# Mutations in a minibinder against a bacterial UspA domain-containing protein

Target, UspA domain-containing protein: MTPYGCIVVGTDGSALSDPTVARASFLAAAEEADLVIVCAYSGMTMREGAKATNTLGDTRTSVVLGREAASNALATATSTASGLGAQVKASLLVEGEAASALLRAAQQHEADLIVIGAIRDTSLAGRLLGTVASAVVREAPCEVLVVRPPAAWGDVTEIEVPEDV

Starting binder: SLFANPFEIEKGGKLEAFEILVYPPGGKIPLTRLYASDPKKALKKLRKDRKKVVKEFKKSGKYSKEDIENLEKSFDKVFEKIAKLA

In silico complex, binder last:
């Protein structure tokens, strides 16, 4: 088993992505691997790229950010990674879907690990992989580490944890 | 100390622009951002913008000589990276 050389991690700026970025950063520092941080954004108008198919996106696909919001998310993740001692090789704002951005970045940088969060929406926290995690796990050319939210979302107890985290 | 980090902005599978974020000592929120679309012309524009930013930080009196030197070194590394990518 060889140490990782290049790790790709995604961020969407949500509180759920904080543990994902921290885990990737810790691994990159410990393995002396390069870290590539990716945040996808949307610059396309819906009238050109889609037929208005996503009317309630905040319930299913709320990970798509405008460029300014994505830049802010990426800045936070980059600062976190550097603060944890990771060598950030590149910080990428990529127009398009997050899964495609992650997979392309992994191929382009010859990553041997992709780190992603399991979900994007706390309403589904207990049971589902998000669409991004699902696509990456299915299509990745390398190992994938899926960072799952705390056990409160996995229901190992009968008492629910408040959502104010 | 003060430092700078570059962001690579991609659109349509191609490098579209660069953004450079300048951070305060120990800070996580950037003080300012430099932006250049058109990767082929980005170095020239960003070098001009860098000079303005450094000049303003010196005039502000908020930063030590060492802080400014560290920022300049950080910019040098950023520009080396951009030159390889552009």
């Amino acid at each position: 088993m060889t140490p990782y050389g290049c790790i790709v991690v995604g961020t969407d700026g949500s509180a759920l992505s904080d543990p994902t970025v921290a885990r990737a950063s810790f691994l990159a520092a410990a393995e002396e691997a390069d870290l590539v941080i990716v945040c996808a954004y949307s610059g396309m108008t819906m009238r050109e790229g889609a037929k208005a198919t996503n009317t309630l996106g905040d319930t299913r696909t709320s990970v798509v950010l405008g460029r300014e919001a994505a830049s802010n998310a990426l800045a936070t993740a980059t600062s976190t990674a550097s603060g944890l001692g990771a060598q950030v090789k590149a910080s990428l704002l990529v127009e398009g879907e997050a899964a495609s951005a992650l997979l392309r970045a992994a191929q382009q940088h010859e990553a041997d690990l992709i780190v992603i969060g399991a979900i994007r929406d706390t309403s589904l926290a207990g049971r589902l992989l998000g669409t991004v995690a699902s696509a990456v796990v299915r299509e990745a050319p390398c190992e994938v580490l899926v960072v799952r939210p705390p056990a409160a979302w996995g229901d190992v107890t009968e008492i629910e944890v408040p959502e104010d985290v | 100390s003060l430092f700078a980090n570059p962001f690579e902005i991609e659109k349509g599978g191609k490098l579209e622009a660069f953004e450079i974020l300048v951070y305060p000592p120990g800070g996580k929120i950037p003080l300012t951002r430099l932006y250049a679309s058109d990767p082929k012309k980005a170095l020239k524009k960003l070098r001009k913008d860098r000079k303005k930013v450094v000049k303003e930080f010196k005039k502000s009196g908020k930063y030590s000589k060492e802080d400014i030197e560290n920022l300049e070194k950080s910019f040098d590394k950023v520009f080396e990276k951009i030159a390889k990518l552009a």

All structures were predicted, and all binding changes were computed from them rather than measured.

## N5M/F7R/E8D/E19R

The N5M/F7R/E8D/E19R variant was predicted to bind far more loosely than the parent sequence, here the starting binder. It could not be placed reliably on the target. Binder Phe7 had packed against target Ser71, Leu74, Ala75 and Ser91, between a helix and a strand, where a charged arginine probably fitted poorly.

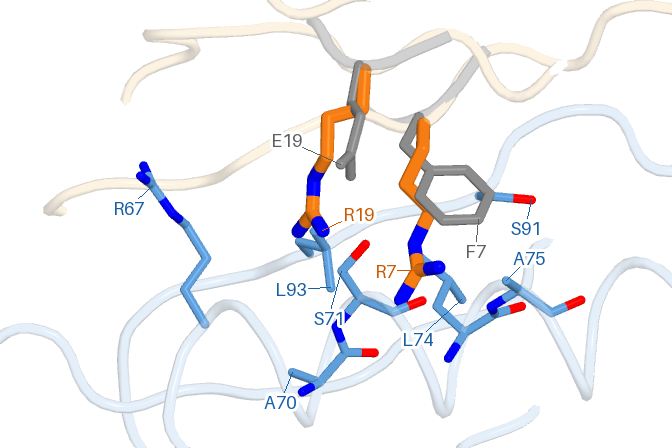
F7R/E19R overlaid on the parent pose, with old side chains gray, new ones orange and target residues, including Ser71 and Leu74, blue. The close-ups each come from a single predicted structure, whose polar contacts are dashed; some don't hold up in repeat predictions, and the text doesn't count them.

## N5M/G13S/Y35Q/K81R

When N5M/G13S/Y35Q/K81R was introduced, the modelled complex was much weaker. Binder Met5 and Ser13 gained packing against target Thr78 and Arg104, respectively, and binder Arg81 kept the hydrogen bond to the target Lys89 backbone. Replacing Tyr35 in the binder's third strand removed its contact with target Arg67, possibly outweighing those gains.

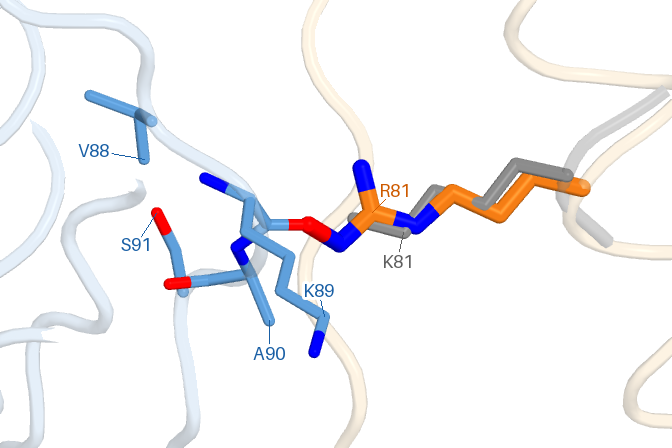
K81R beside target Val88, Lys89 and Ala90.

## F7Y/E8W

F7Y/E8W was annotated as strongly reducing predicted affinity. No dependable binding mode emerged. Both positions lay in the binder's first strand, which had paired with a target strand through backbone hydrogen bonds, and larger side chains may have disturbed that pairing.

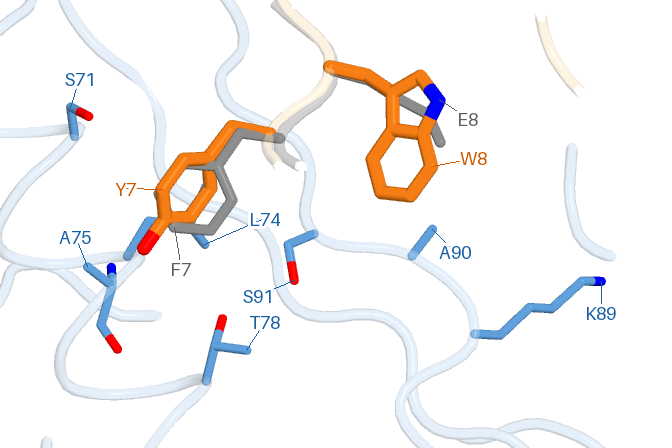
F7Y/E8W with target Leu74, Ala75, Ala90 and Ser91.

## F7Q/E8P/Y23W/K28I

The binder bearing F7Q/E8P/Y23W/K28I fell far below the parent sequence in predicted binding. Its placement was uncertain. Binder Glu8 had formed backbone hydrogen bonds with target Ser91 and Leu93. Proline lacks the amide hydrogen needed for such pairing, making it one plausible cause.

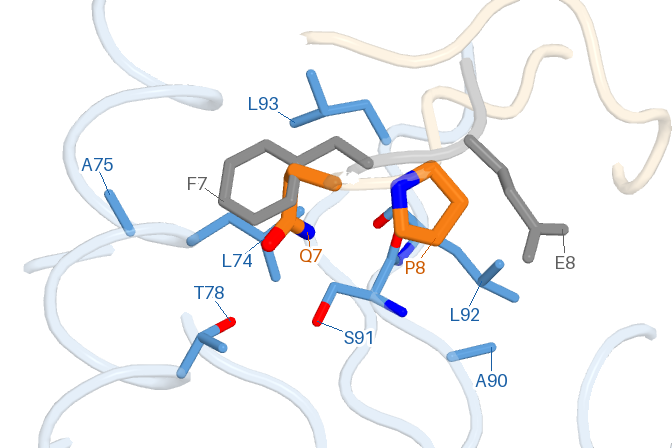
F7Q/E8P overlaid on the parent pose, near target Ser91, Leu92 and Leu93.

## F7D/G27S

Predicted affinity for F7D/G27S was classed as severely compromised. The complex could not be modelled with confidence. Gly27, in a binder loop, had only grazed target Ser79, so the likelier cause was exchanging the binder's well-packed Phe7 ring for a short, charged side chain.

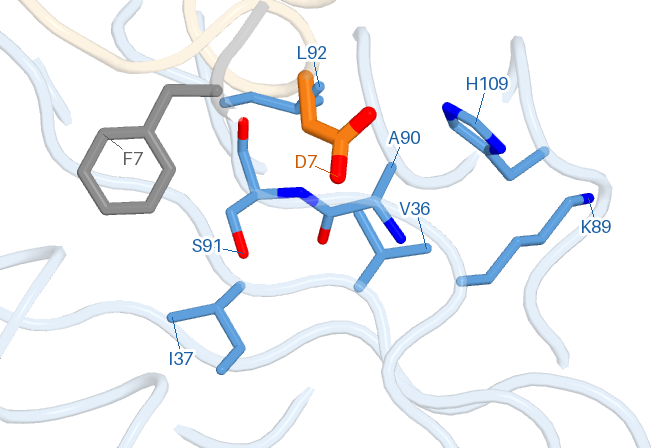
F7D overlaid on the parent pose, with target Ala90, Ser91 and Leu92.

## F7L/G12A/E19L

Evaluation of F7L/G12A/E19L predicted a much looser binder than the parent sequence. Binder Leu7 retained only target Leu74 among the ring's former partners, suggesting that hydrophobicity alone was insufficient. Target Ser71 also lost its hydrogen bonds from binder positions 19 and 33, and binder Tyr35 separated from target Arg67.

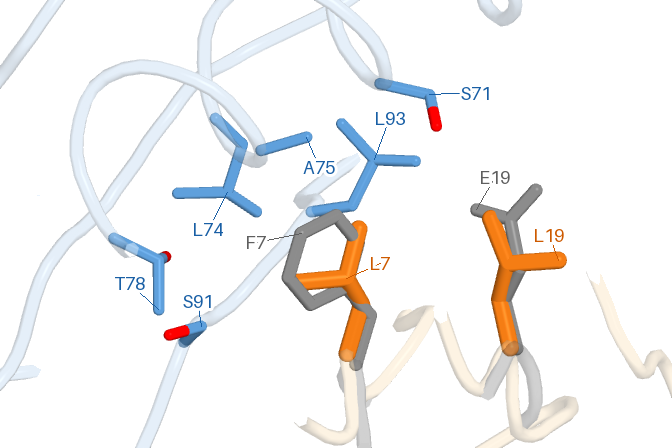
F7L/E19L with target Ser71, Leu74 and Ala75.

## N5H/L15V

With N5H/L15V introduced, the modelled complex was tighter. In the binder's first strand, Asn5 had scarcely reached target Thr78, whereas histidine packed against target Thr78 and Val88 and hydrogen-bonded to target Ser91. Binder Tyr23 also gained packing against target Ser79. Binder position 15 made no lasting contact before or after, so the imidazole, offering both a flat face and polar nitrogens, probably supplied the gain. This variant became the parent sequence.

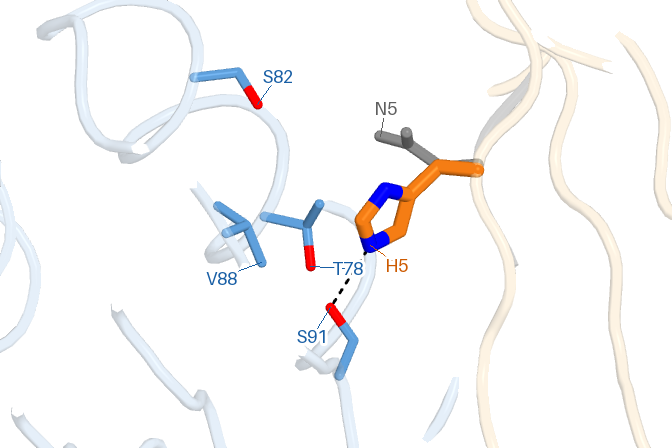
N5H among target Thr78, Ser82, Val88 and Ser91.

## Y23H/G27E

The computed annotation for Y23H/G27E was affinity-reducing. In the binder's second strand, His23 still packed against target Ala75, but lacked tyrosine's hydrogen bond to that residue's backbone and its contact with target Ser79. Binder Glu27 preserved a backbone hydrogen bond to target Ser79. The smaller ring may have unsettled the fit, since binder His5 also lost target Val88 and Ser91.

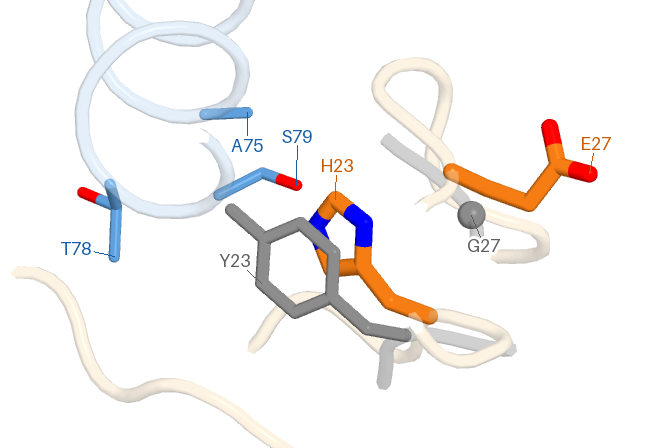
Y23H/G27E beside target Ala75, Thr78 and Ser79.

## H5I/E8M/K11H

The binder bearing H5I/E8M/K11H greatly underperformed the parent sequence in predicted binding. No reliable arrangement was found. Isoleucine could not reproduce the side-chain hydrogen bond from binder His5 to target Ser91, and replacing binder Lys11 may have cost packing against target Glu95.

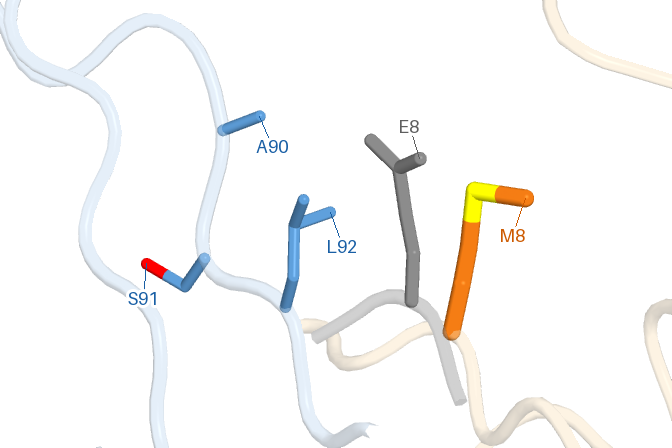
E8M with target Ala90, Ser91 and Leu92.

## A4I/E10Q/A17S

For A4I/E10Q/A17S, computed affinity was heavily compromised. Binder Gln10 kept the backbone bonds to target Leu93 and Glu95, and the other two positions made no stable contact, so local contacts did not explain the drop. Farther away, binder Tyr23 lost its hydrogen bond to target Ala75, and both it and binder Lys28 stopped packing against target Ser79.

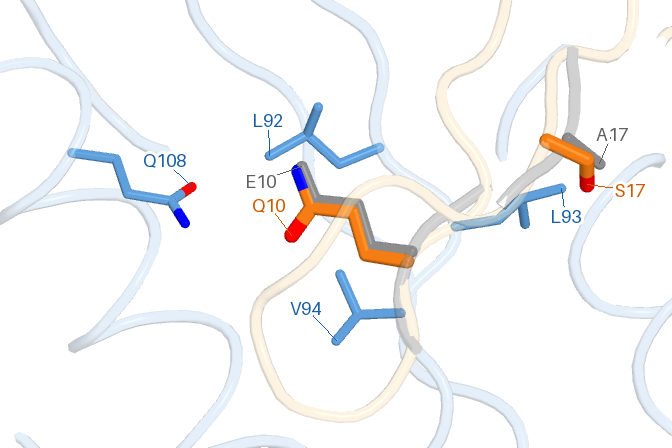
E10Q/A17S with target Leu92, Leu93, Val94 and Gln108.

## F7Y/E16Q

The F7Y/E16Q variant was expected to bind far more loosely than the parent sequence. Binder Tyr7 gained a hydrogen bond to target Thr78 but lost packing against target Ser71 and Leu93, suggesting that the site accommodated a hydroxyl poorly. E16Q removed only a marginal contact with target Tyr41, although it also changed the binder's charge.

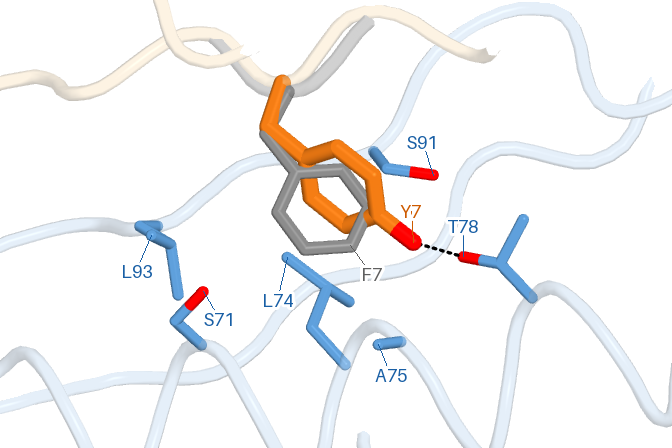
F7Y among target Ser71, Leu74, Thr78 and Leu93.

## E8V/E19H/Y35S

Introducing E8V/E19H/Y35S made the predicted complex much weaker. Binder Val8 maintained strand pairing, but binder His19 lacked glutamate's hydrogen bond to target Ser71, and binder Ser35 fell short of target Arg67. Binder Phe7 and Arg33 also lost target Ser71 and Asn72, respectively, pointing to a poorer hold on the target helix.

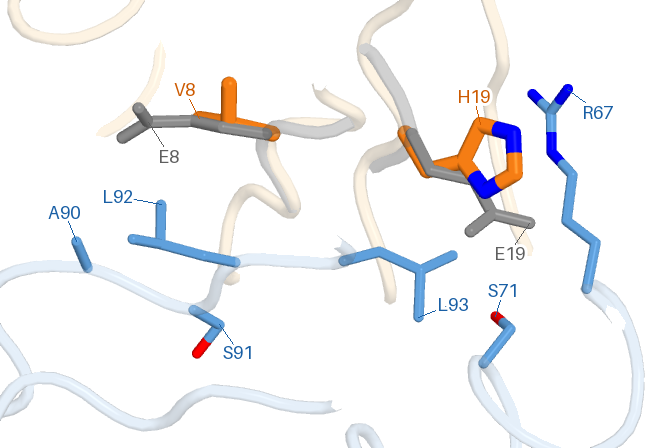
E8V/E19H with target Arg67, Ser71 and Leu92.

## Y23F/G27A/F79Y/L85Y

Y23F/G27A/F79Y/L85Y was annotated as enhancing predicted affinity. Binder Phe23 gave up the hydrogen bond to target Ala75 but lay across target Ala75, Thr78 and Ser79. Binder Ala27 packed against target Ser79 and binder Phe3 reached target Ser82, while binder Leu21 and Lys28 lost packing. Tyr79 and Tyr85, in the binder's second helix, made no persistent target contact. Broader nonpolar coverage of the target helix may have helped, though no mutation was isolated. All four were carried forward.

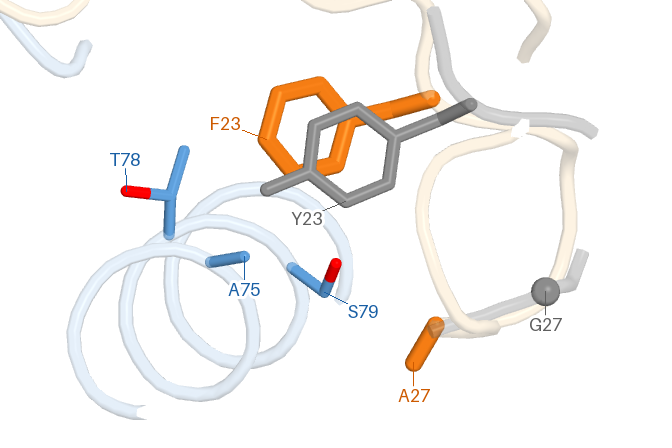
Y23F/G27A beside target Ala75, Thr78 and Ser79.

## E8F/F23I/R33K

The binder bearing E8F/F23I/R33K trailed far behind the parent sequence in computed binding. Binder Phe8 added packing against target Ala90, but binder Ile23 lost target Ala75. Binder Arg33 had hydrogen-bonded to target Ser71 and Asn72, whereas lysine made neither bond and sat near target Arg67, probably causing repulsion. The bond from binder Lys81 to the target Lys89 backbone also disappeared.

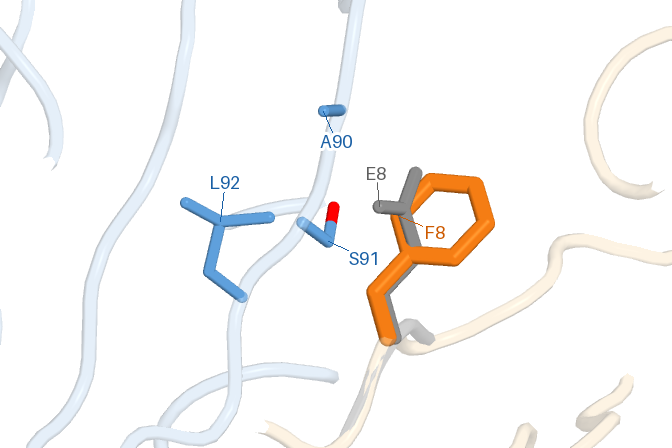
E8F with target Ala90, Ser91 and Leu92.

## L31S/D38N/D49V

Predicted affinity for L31S/D38N/D49V was classed as improved. These positions lay in the binder's third strand, a loop and its first helix, respectively. None engaged the target consistently before or after, so contacts left the gain unexplained. This variant became the parent sequence.

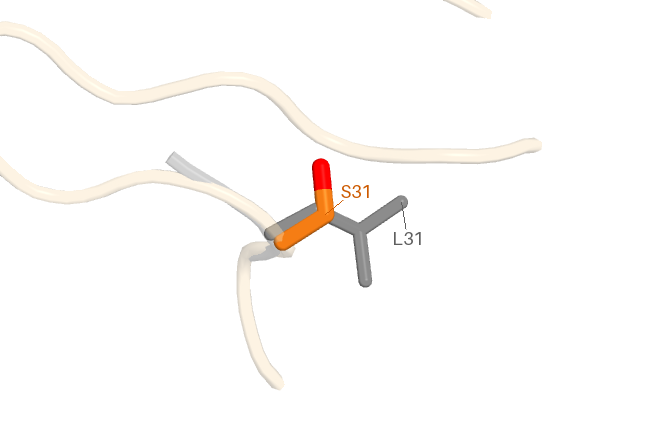
L31S, with no target residue near enough to be shown.

## F7Y/E8S/A27V

Evaluation of F7Y/E8S/A27V predicted far looser binding than for the parent sequence. Binder Tyr7 hydrogen-bonded to the target Ala75 backbone but lost target Leu93, and binder Ser8 kept strand pairing but lost target Leu92. Binder Val27 retained a backbone bond to target Ser79. Reduced packing along the target strand was a plausible cause.

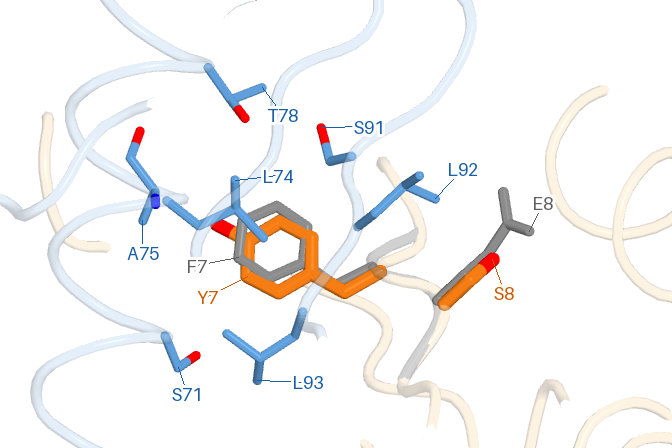
F7Y/E8S with target Ala75, Ser91, Leu92 and Leu93.

## F7H/L21W/R33M

When F7H/L21W/R33M was introduced, the modelled complex was much weaker. Its geometry remained uncertain. In the binder, histidine offered a smaller, more polar ring than Phe7, methionine could not replace the hydrogen bonds of Arg33, and Trp21 may have crowded target Ala75.

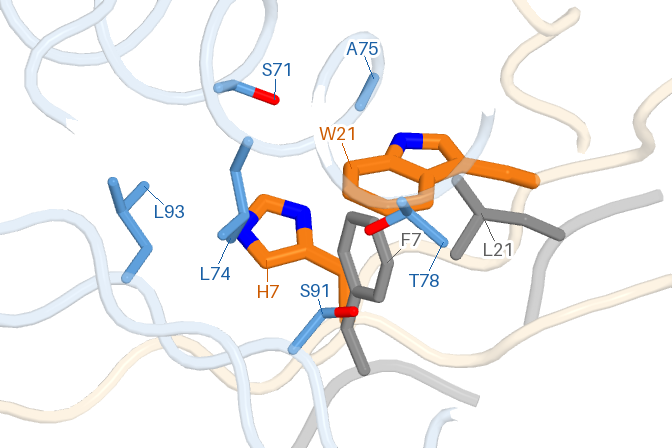
F7H/L21W with target Ser71, Leu74, Ala75 and Leu93.

## N5H/L15V/Y23F/G27A/L31S/D38N/D49V/F79Y/L85Y

The best design combined these mutations. It had a confidently modelled interface and was predicted to bind far better than the starting binder.

Final binder: SLFAHPFEIEKGGKVEAFEILVFPPGAKIPSTRLYASNPKKALKKLRKVRKKVVKEFKKSGKYSKEDIENLEKSFDKVYEKIAKYA

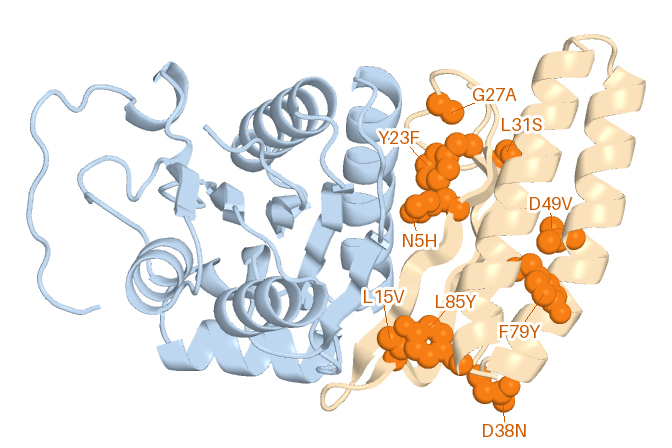
The whole final complex, with the target pale blue, the binder pale orange and side chains differing from the start as orange spheres.

The predictions favored a binder that paired with the target strand while covering the neighboring helix. Binder Glu8 and Glu10 supplied backbone bonds to target Ser91, Leu93 and Glu95, and binder Phe7 filled the space between strand and helix. The preferred binder also had a hydrogen-bonding ring at position 5, a nonpolar aromatic ring at 23 and a small residue at 27. Toward the start of the target helix, binder Glu19 and Arg33 hydrogen-bonded to target Ser71, and binder Tyr35 rested against target Arg67.

The predictions disfavored every variant that replaced binder Phe7, even with tyrosine, and every one that replaced binder Glu8, Glu19, Arg33 or Tyr35. Charge at binder position 7, proline in the pairing strand and hydrogen bonds gained at the expense of packing appeared best avoided. Because mutations always came in groups, these preferences remained inferences.